# Editing a nanobody against an Agrobacterium gene transfer agent family protein

The target is a gene transfer agent family protein from Agrobacterium: MTIKSQFDGAEREFKIDPKHVAMFEGVLGRSLFAVLKEFTAGQWRFNDLALVLSFSLYGPTADLRRIDDMARSASRLGMPYSGIFPYSPHPAVIKHLQDEGHGNYADLAAAILSEAIFRGATPNGEA

The starting binder is a nanobody, numbered sequentially along its chain: EVQLVESGGGVVQPGGSLRLSCVASRITFRMLIVAWYRQTPGNQRDWLATIYARGRTDYADSVKGRFTVSRDNAKNTVYLQMNSLRPEDTALYYCRDIIYGYWGQGTLVTVSS

Predicted structure:
Amino acid sequence: MTIKSQFDGAEREFKIDPKHVAMFEGVLGRSLFAVLKEFTAGQWRFNDLALVLSFSLYGPTADLRRIDDMARSASRLGMPYSGIFPYSPHPAVIKHLQDEGHGNYADLAAAILSEAIFRGATPNGEA
Amino acid sequence: EVQLVESGGGVVQPGGSLRLSCVASRITFRMLIVAWYRQTPGNQRDWLATIYARGRTDYADSVKGRFTVSRDNAKNTVYLQMNSLRPEDTALYYCRDIIYGYWGQGTLVTVSS
């Protein structure tokens, strides 16, 4: 299920596709669960907020997909990839956060992360 | 473990109003983020409104201006005030804790002349 919210003047749909979780953890440099814990503890960073909103709205770029494919292939061959997972927050997301007070969206980012982590394990049988 | 219980559904004429309640238990209410959904037979659940932990609200375009979500932290309760009801608002209405993904059982609203 996706998270819906008014954002940047429109009703928007936020989702981190289960297939992209490992890729996005590469972008963040740590697990989604670690980032969620930071959000629930009030210790979130602006760039992580902007990345969560951007990735959940727009998904990966072609460049990020290419790097992720290479990193996965290298890992299967025992040659771990140690470079950058290239992904920048979307400029429209940055502008909206700067204009509207970015702290107002920390709860939304937490909800997006939680949905991505727990969707397949909900007690309501939605697996 | 979270429990959510909706109530307040019933039969109302077009143009009427209803207030739904969602009572939450077994959680710290300050972290509770509640969204309202509705479902008609054969369709997916449609998002209607969200109230965030600090009181910010969002509405789907289809209900904006007619529905208002609010919360009473002392009672661990979220409300959905529905005004100017139309026959197409007839549905099973659910509340959901969007952090942990729990659903209530639903409350039926019928708008019929």

All structures and effects on binding described here are a model's predictions, not measurements.

## Serine in place of Asp58

With serine in place of the binder's Asp58, predicted binding is worse. In CDR2, the aspartate hydrogen-bonds to the target's Ser5 and lies against Ser5 and Gln6, on a strand. Serine is shorter and uncharged, so it may fail to make that bond. The variant has no reliable pose to check this against.

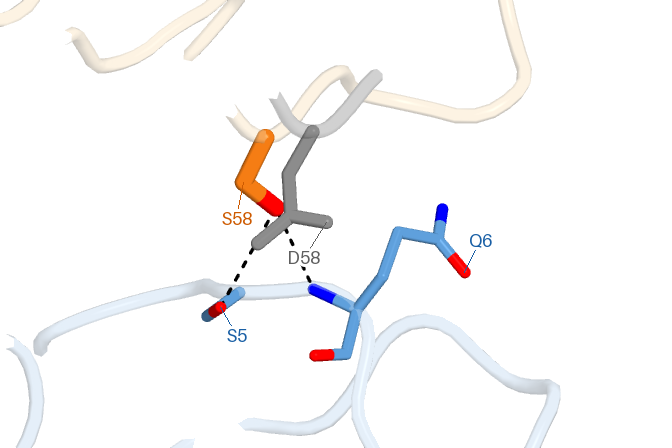
Serine in place of Asp58 near Ser5 and Gln6, with the old side chain in gray, the new one in orange and target residues in blue. Throughout, dashed lines are the polar contacts of just the one model drawn; the text counts only contacts that most of the models share.

## Leucine in place of Ile99

Leucine in place of Ile99, in CDR3, probably raises affinity above that of the starting binder. Both residues rest on the target's helical Ala110 and hydrogen-bond through their backbone to Ser114. The unchanged contacts don't explain the gain, though leucine, branching farther from the backbone, may fit the helix more comfortably. This becomes the best design so far.

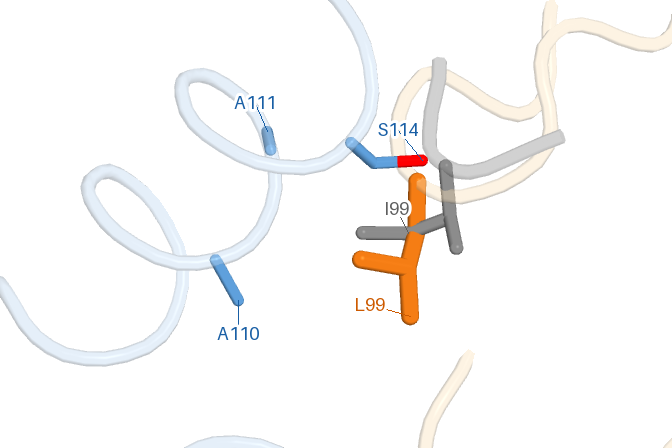
Leucine in place of Ile99, with the target's Ala110, Ala111 and Ser114.

## Proline in place of Gly101

Proline in place of Gly101 is likely to be highly detrimental to binding, relative to the best design so far. This CDR3 glycine only grazes the target's Gly120 and Thr122, yet the variant cannot be placed with confidence. Glycine allows backbone angles that proline's ring forbids, so the edit may distort the loop.

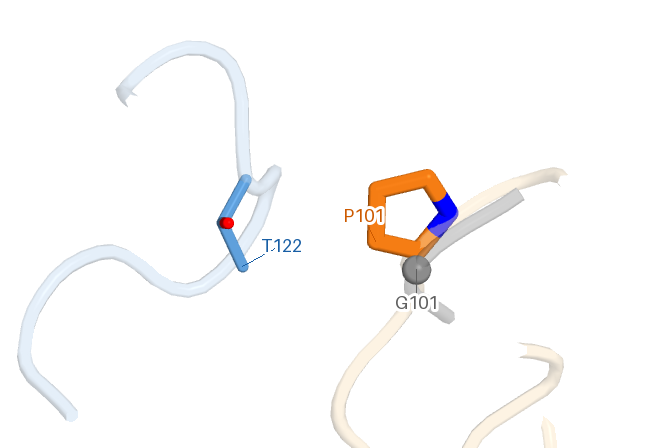
Proline in place of Gly101, near the target's Thr122.

## Arginine in place of Tyr52

The binder bearing arginine in place of Tyr52 is predicted to stick far less well than the best design so far. The CDR2 tyrosine lies against the target's Asp107 and Leu108. Arginine might seem a natural partner for the aspartate, but no dependable pose emerges. A broad aromatic ring probably covers this partly nonpolar patch better than a flexible, charged chain.

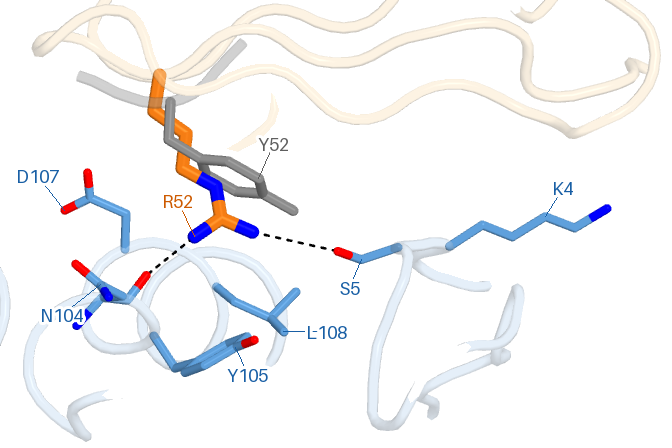
Arginine in place of Tyr52, with the target's Lys4, Ser5, Asn104, Tyr105, Asp107 and Leu108.

## Tyrosine in place of Ile33

With tyrosine in place of Ile33, the binder should bind less avidly than the best design so far. The CDR1 isoleucine sits against the target's Asp107. Tyrosine keeps that contact, hydrogen-bonds to Asp107 and reaches Ala110. Elsewhere, the binder's Arg56 gains a hydrogen bond to the target's Ser5, and its Ile98 a backbone bond to Ser114.

However, the binder's Leu99 loses its contact with Ala110. The ring may be displacing the leucine, at a cost the new bonds don't repay.

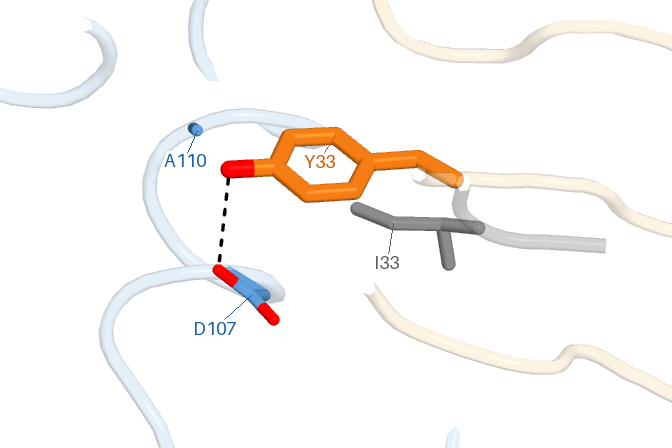
Tyrosine in place of Ile33, with the target's Asp107 and Ala110.

## Leucine in place of Ile98

With leucine in place of Ile98, computed binding improves. The CDR3 isoleucine touches the target's Ala111, while leucine touches both Ala111 and Ile3. Its shape appears to let it bridge the helix and the N-terminal strand, burying more nonpolar surface. The best design so far now carries Leu98 and Leu99.

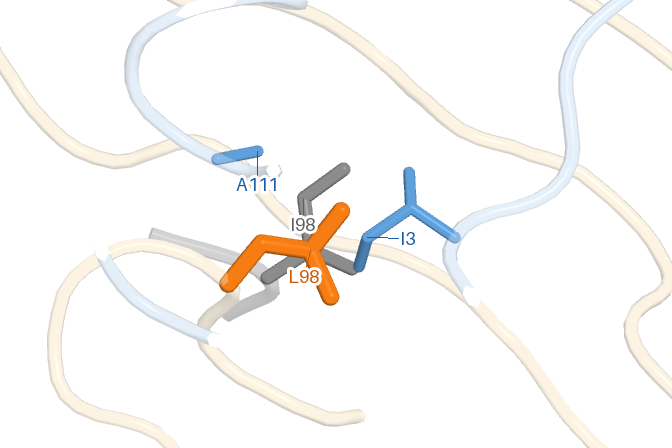
Leucine in place of Ile98, with the target's Ile3 and Ala111.

## Tyrosine in place of Leu98

Tyrosine in place of Leu98 probably drops affinity far below that of the best design so far. It meets the same target residues as leucine, Ile3 and Ala111, so the contacts alone don't account for the loss. A rigid ring with a polar tip may be a poor fit for this nonpolar space.

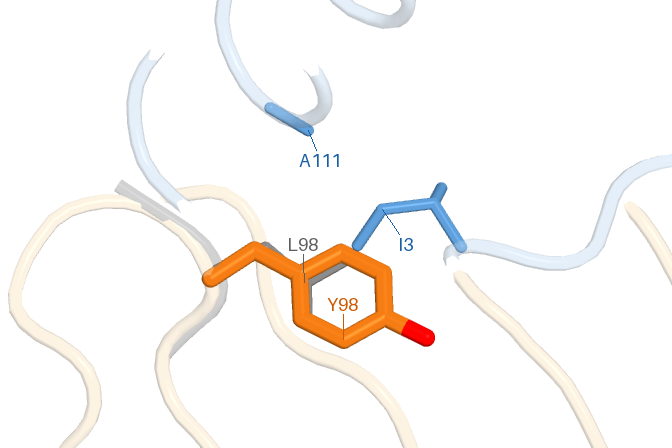
Tyrosine in place of Leu98, with the target's Ile3 and Ala111.

## Isoleucine in place of Leu99

Isoleucine in place of Leu99 is likely to hurt binding relative to the best design so far. The edit restores the original residue, now beside Leu98, and preserves both the contact with the target's Ala110 and the backbone bond to Ser114. Leucine is thus favored with either neighbor at position 98, presumably for its shape.

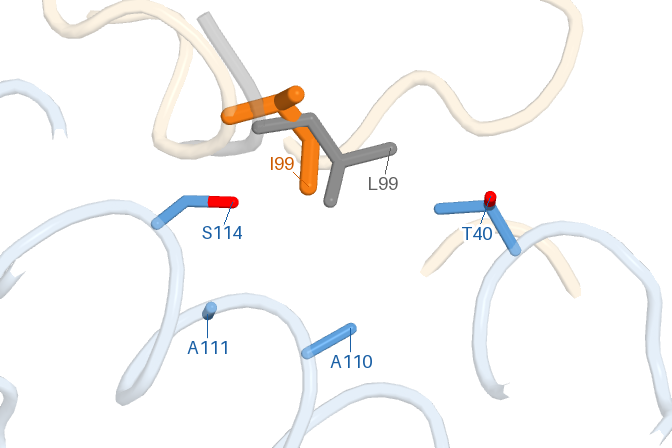
Isoleucine in place of Leu99, with the target's Thr40, Ala110, Ala111 and Ser114.

## Glutamate in place of Asp58

The binder bearing glutamate in place of Asp58 is expected to stick much less well than the best design so far. In that design, the aspartate hydrogen-bonds to the backbone of the target's Gln6 as well as to Ser5. Glutamate still touches both residues and bonds to Ser5, but loses the bond to Gln6. The charge is the same, so the extra methylene probably carries the carboxylate out of position.

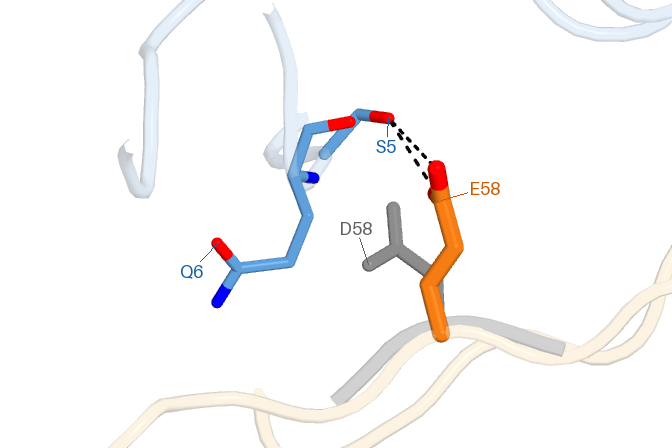
Glutamate in place of Asp58, with the target's Ser5 and Gln6.

## Proline in place of Arg56

With proline in place of Arg56, the binder should bind far less avidly than the best design so far. This CDR2 arginine hydrogen-bonds to the backbone of the target's Asn104 and lies along Tyr105. Proline has neither the reach nor a hydrogen-bond donor, and may also bend the loop. The variant's pose is uncertain.

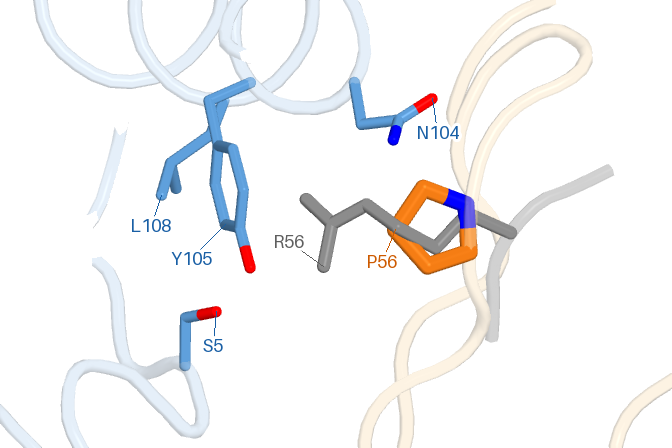
Proline in place of Arg56, overlaid on the earlier design's pose, with the target's Ser5, Asn104, Tyr105 and Leu108.

## Glutamine in place of Asp58

With glutamine in place of Asp58, predicted binding is far worse, and no trustworthy pose is found. Glutamine is as long as glutamate and lacks the charge. Together with the serine result, this suggests that bonding to the target's Ser5 and Gln6 calls for a carboxylate at just aspartate's reach.

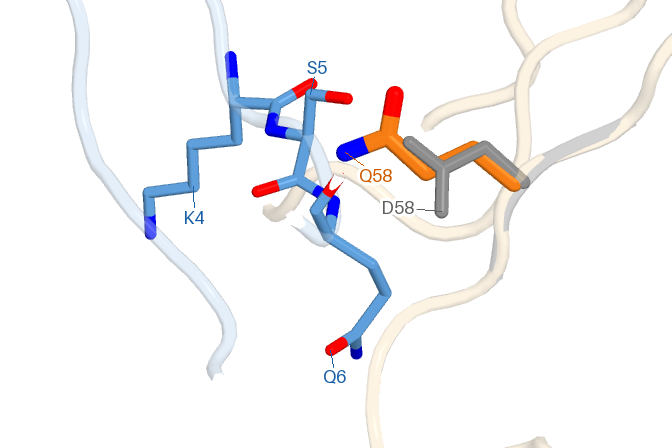
Glutamine in place of Asp58, overlaid on the earlier design's pose, with the target's Lys4, Ser5 and Gln6.

## Phenylalanine in place of Tyr100

With phenylalanine in place of Tyr100, affinity probably stays about level with the best design so far. The CDR3 tyrosine only brushes the target's Ser114 and Thr122, and phenylalanine brushes Ser114 alone. The hydroxyl seems to contribute little, and the edit is not carried forward.

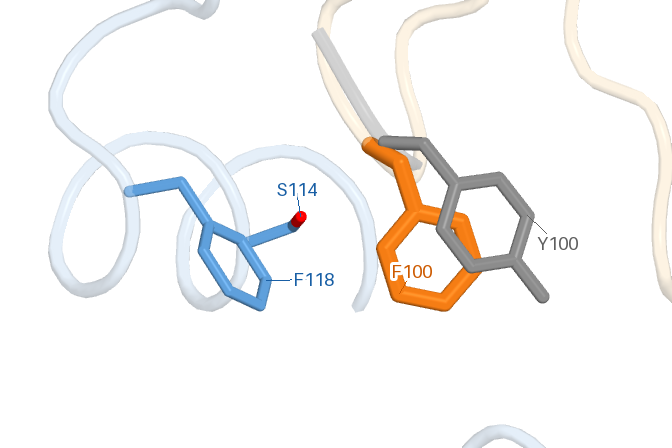
Phenylalanine in place of Tyr100, with the target's Ser114 and Phe118.

## Glutamate in place of Arg56

Glutamate in place of Arg56 is likely to be very damaging to binding, relative to the best design so far. The model cannot settle on a pose. Arginine presumably donates its hydrogen bond to the backbone carbonyl of the target's Asn104, which a carboxylate cannot do. The reversed charge may also be unwelcome near the target's Asp107.

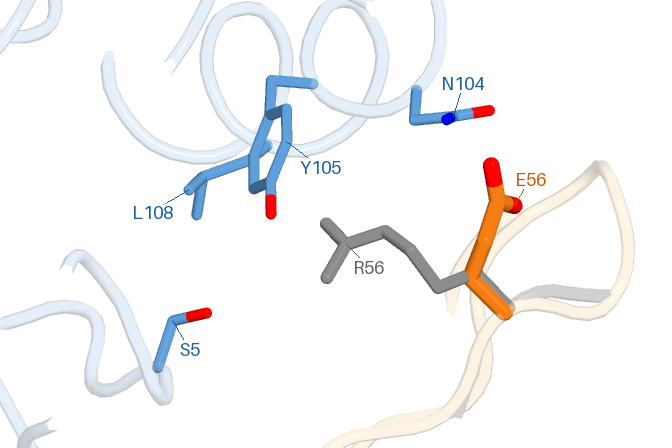
Glutamate in place of Arg56, overlaid on the earlier design's pose, with the target's Ser5, Asn104, Tyr105 and Leu108.

## Tryptophan in place of Arg56

The binder bearing tryptophan in place of Arg56 is predicted to stick far more weakly than the best design so far. Tryptophan could in principle stack on the target's Tyr105, but again there is no convincing pose. Like proline and glutamate, it lacks the long, flexible, positively charged side chain that seems needed to lie along Tyr105 and still reach Asn104.

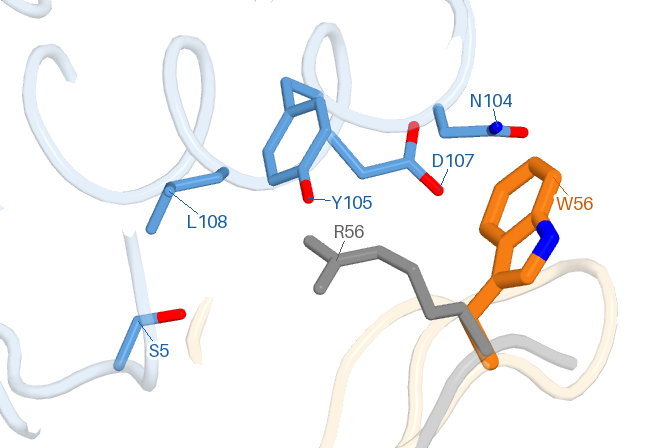
Tryptophan in place of Arg56, overlaid on the earlier design's pose, with the target's Ser5, Asn104, Tyr105, Asp107 and Leu108.

## Threonine in place of Tyr100

With threonine in place of Tyr100, the binder should bind more avidly than the best design so far. Tyrosine skims the target's Ser114 and Thr122, and threonine skims Ser114 and Ala121. Such faint contacts don't explain the gain. Since phenylalanine makes little difference, shedding the ring may be what helps CDR3 settle. Thr100 joins Leu98 and Leu99 in the best design so far.

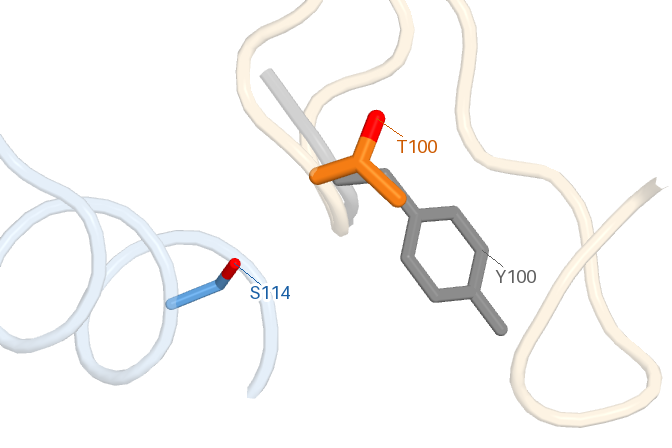
Threonine in place of Tyr100, near the target's Ser114.

## Threonine in place of Arg96

With threonine in place of Arg96, modelled binding is worse. This CDR3 arginine forms a salt bridge with the target's Glu115, whereas the short, neutral threonine makes no lasting contact. The binder's Tyr37 gains a hydrogen bond to the backbone of the target's Thr2, but its Phe29 and Met31 both lose touch with Thr40. The salt bridge may therefore help position the whole binder.

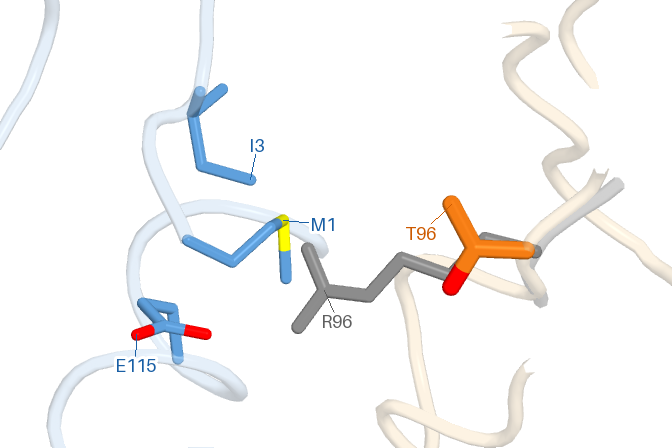
Threonine in place of Arg96, with the target's Met1, Ile3 and Glu115.

## Asparagine in place of Leu99

Asparagine in place of Leu99 probably sinks affinity far below that of the best design so far. Leucine's contact with the target's Ala110 and backbone bond to Ser114 give way to glancing contacts with Ser114 and Phe118. The binder's Phe29 also leaves the target's Thr40, and its Trp103 loses a backbone bond to Asn124. Asparagine resembles leucine in shape but is polar, which suggests that nonpolar packing here steadies a wider area.

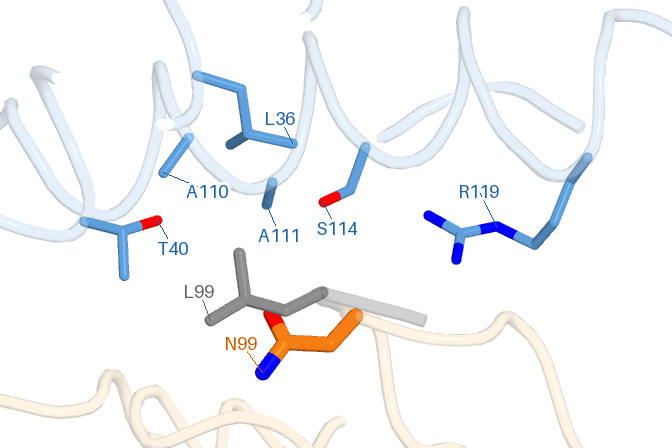
Asparagine in place of Leu99, with the target's Leu36, Thr40, Ala110, Ala111, Ser114 and Arg119.

## What this target wants from a binder

The best design overall carries leucine in place of both Ile98 and Ile99, and threonine in place of Tyr100. It has a confidently modelled interface and is predicted to bind far better than the starting nanobody.

Its sequence is: EVQLVESGGGVVQPGGSLRLSCVASRITFRMLIVAWYRQTPGNQRDWLATIYARGRTDYADSVKGRFTVSRDNAKNTVYLQMNSLRPEDTALYYCRDLLTGYWGQGTLVTVSS

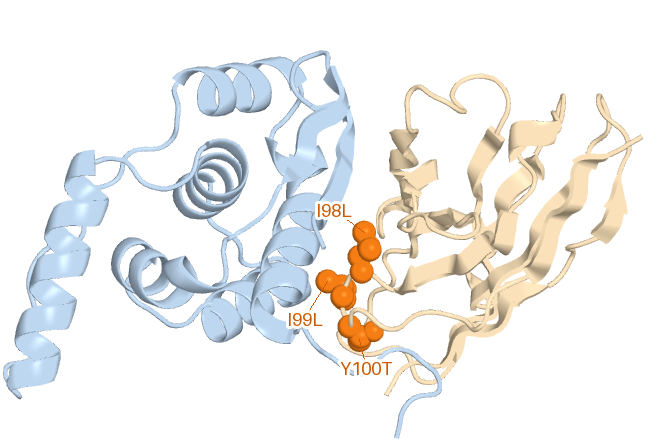
The final complex, with the target in pale blue, the binder in pale orange and the side chains that differ from the start as orange spheres.

In CDR3, the predictions favor leucine at position 98, bridging the target's Ile3 and Ala111, and leucine at 99, resting on Ala110. Isoleucine fares less well at both, and tyrosine at 98 or asparagine at 99 fares much worse. They also favor arginine at 96 to pair with the target's Glu115, threonine over an aromatic ring at 100, and glycine over proline at 101.

In CDR2, they favor keeping the aromatic Tyr52 against the target's Asp107 and Leu108, the long, positive Arg56 at Asn104 and Tyr105, and the short, acidic Asp58 at Ser5 and Gln6. Every replacement tried at these positions lowers predicted binding, even the conservative glutamate at 58. In CDR1, the compact Ile33 is preferred to tyrosine. The binder's framework residues Tyr37, Trp47, Asp61 and Trp103 also meet the target, but their preferences are untested.

Overall, the predictions favor refining the fit of CDR3 while preserving the polar anchors. They argue against adding bulk at positions 33 and 98, making 99 polar, or putting proline at 56 or 101.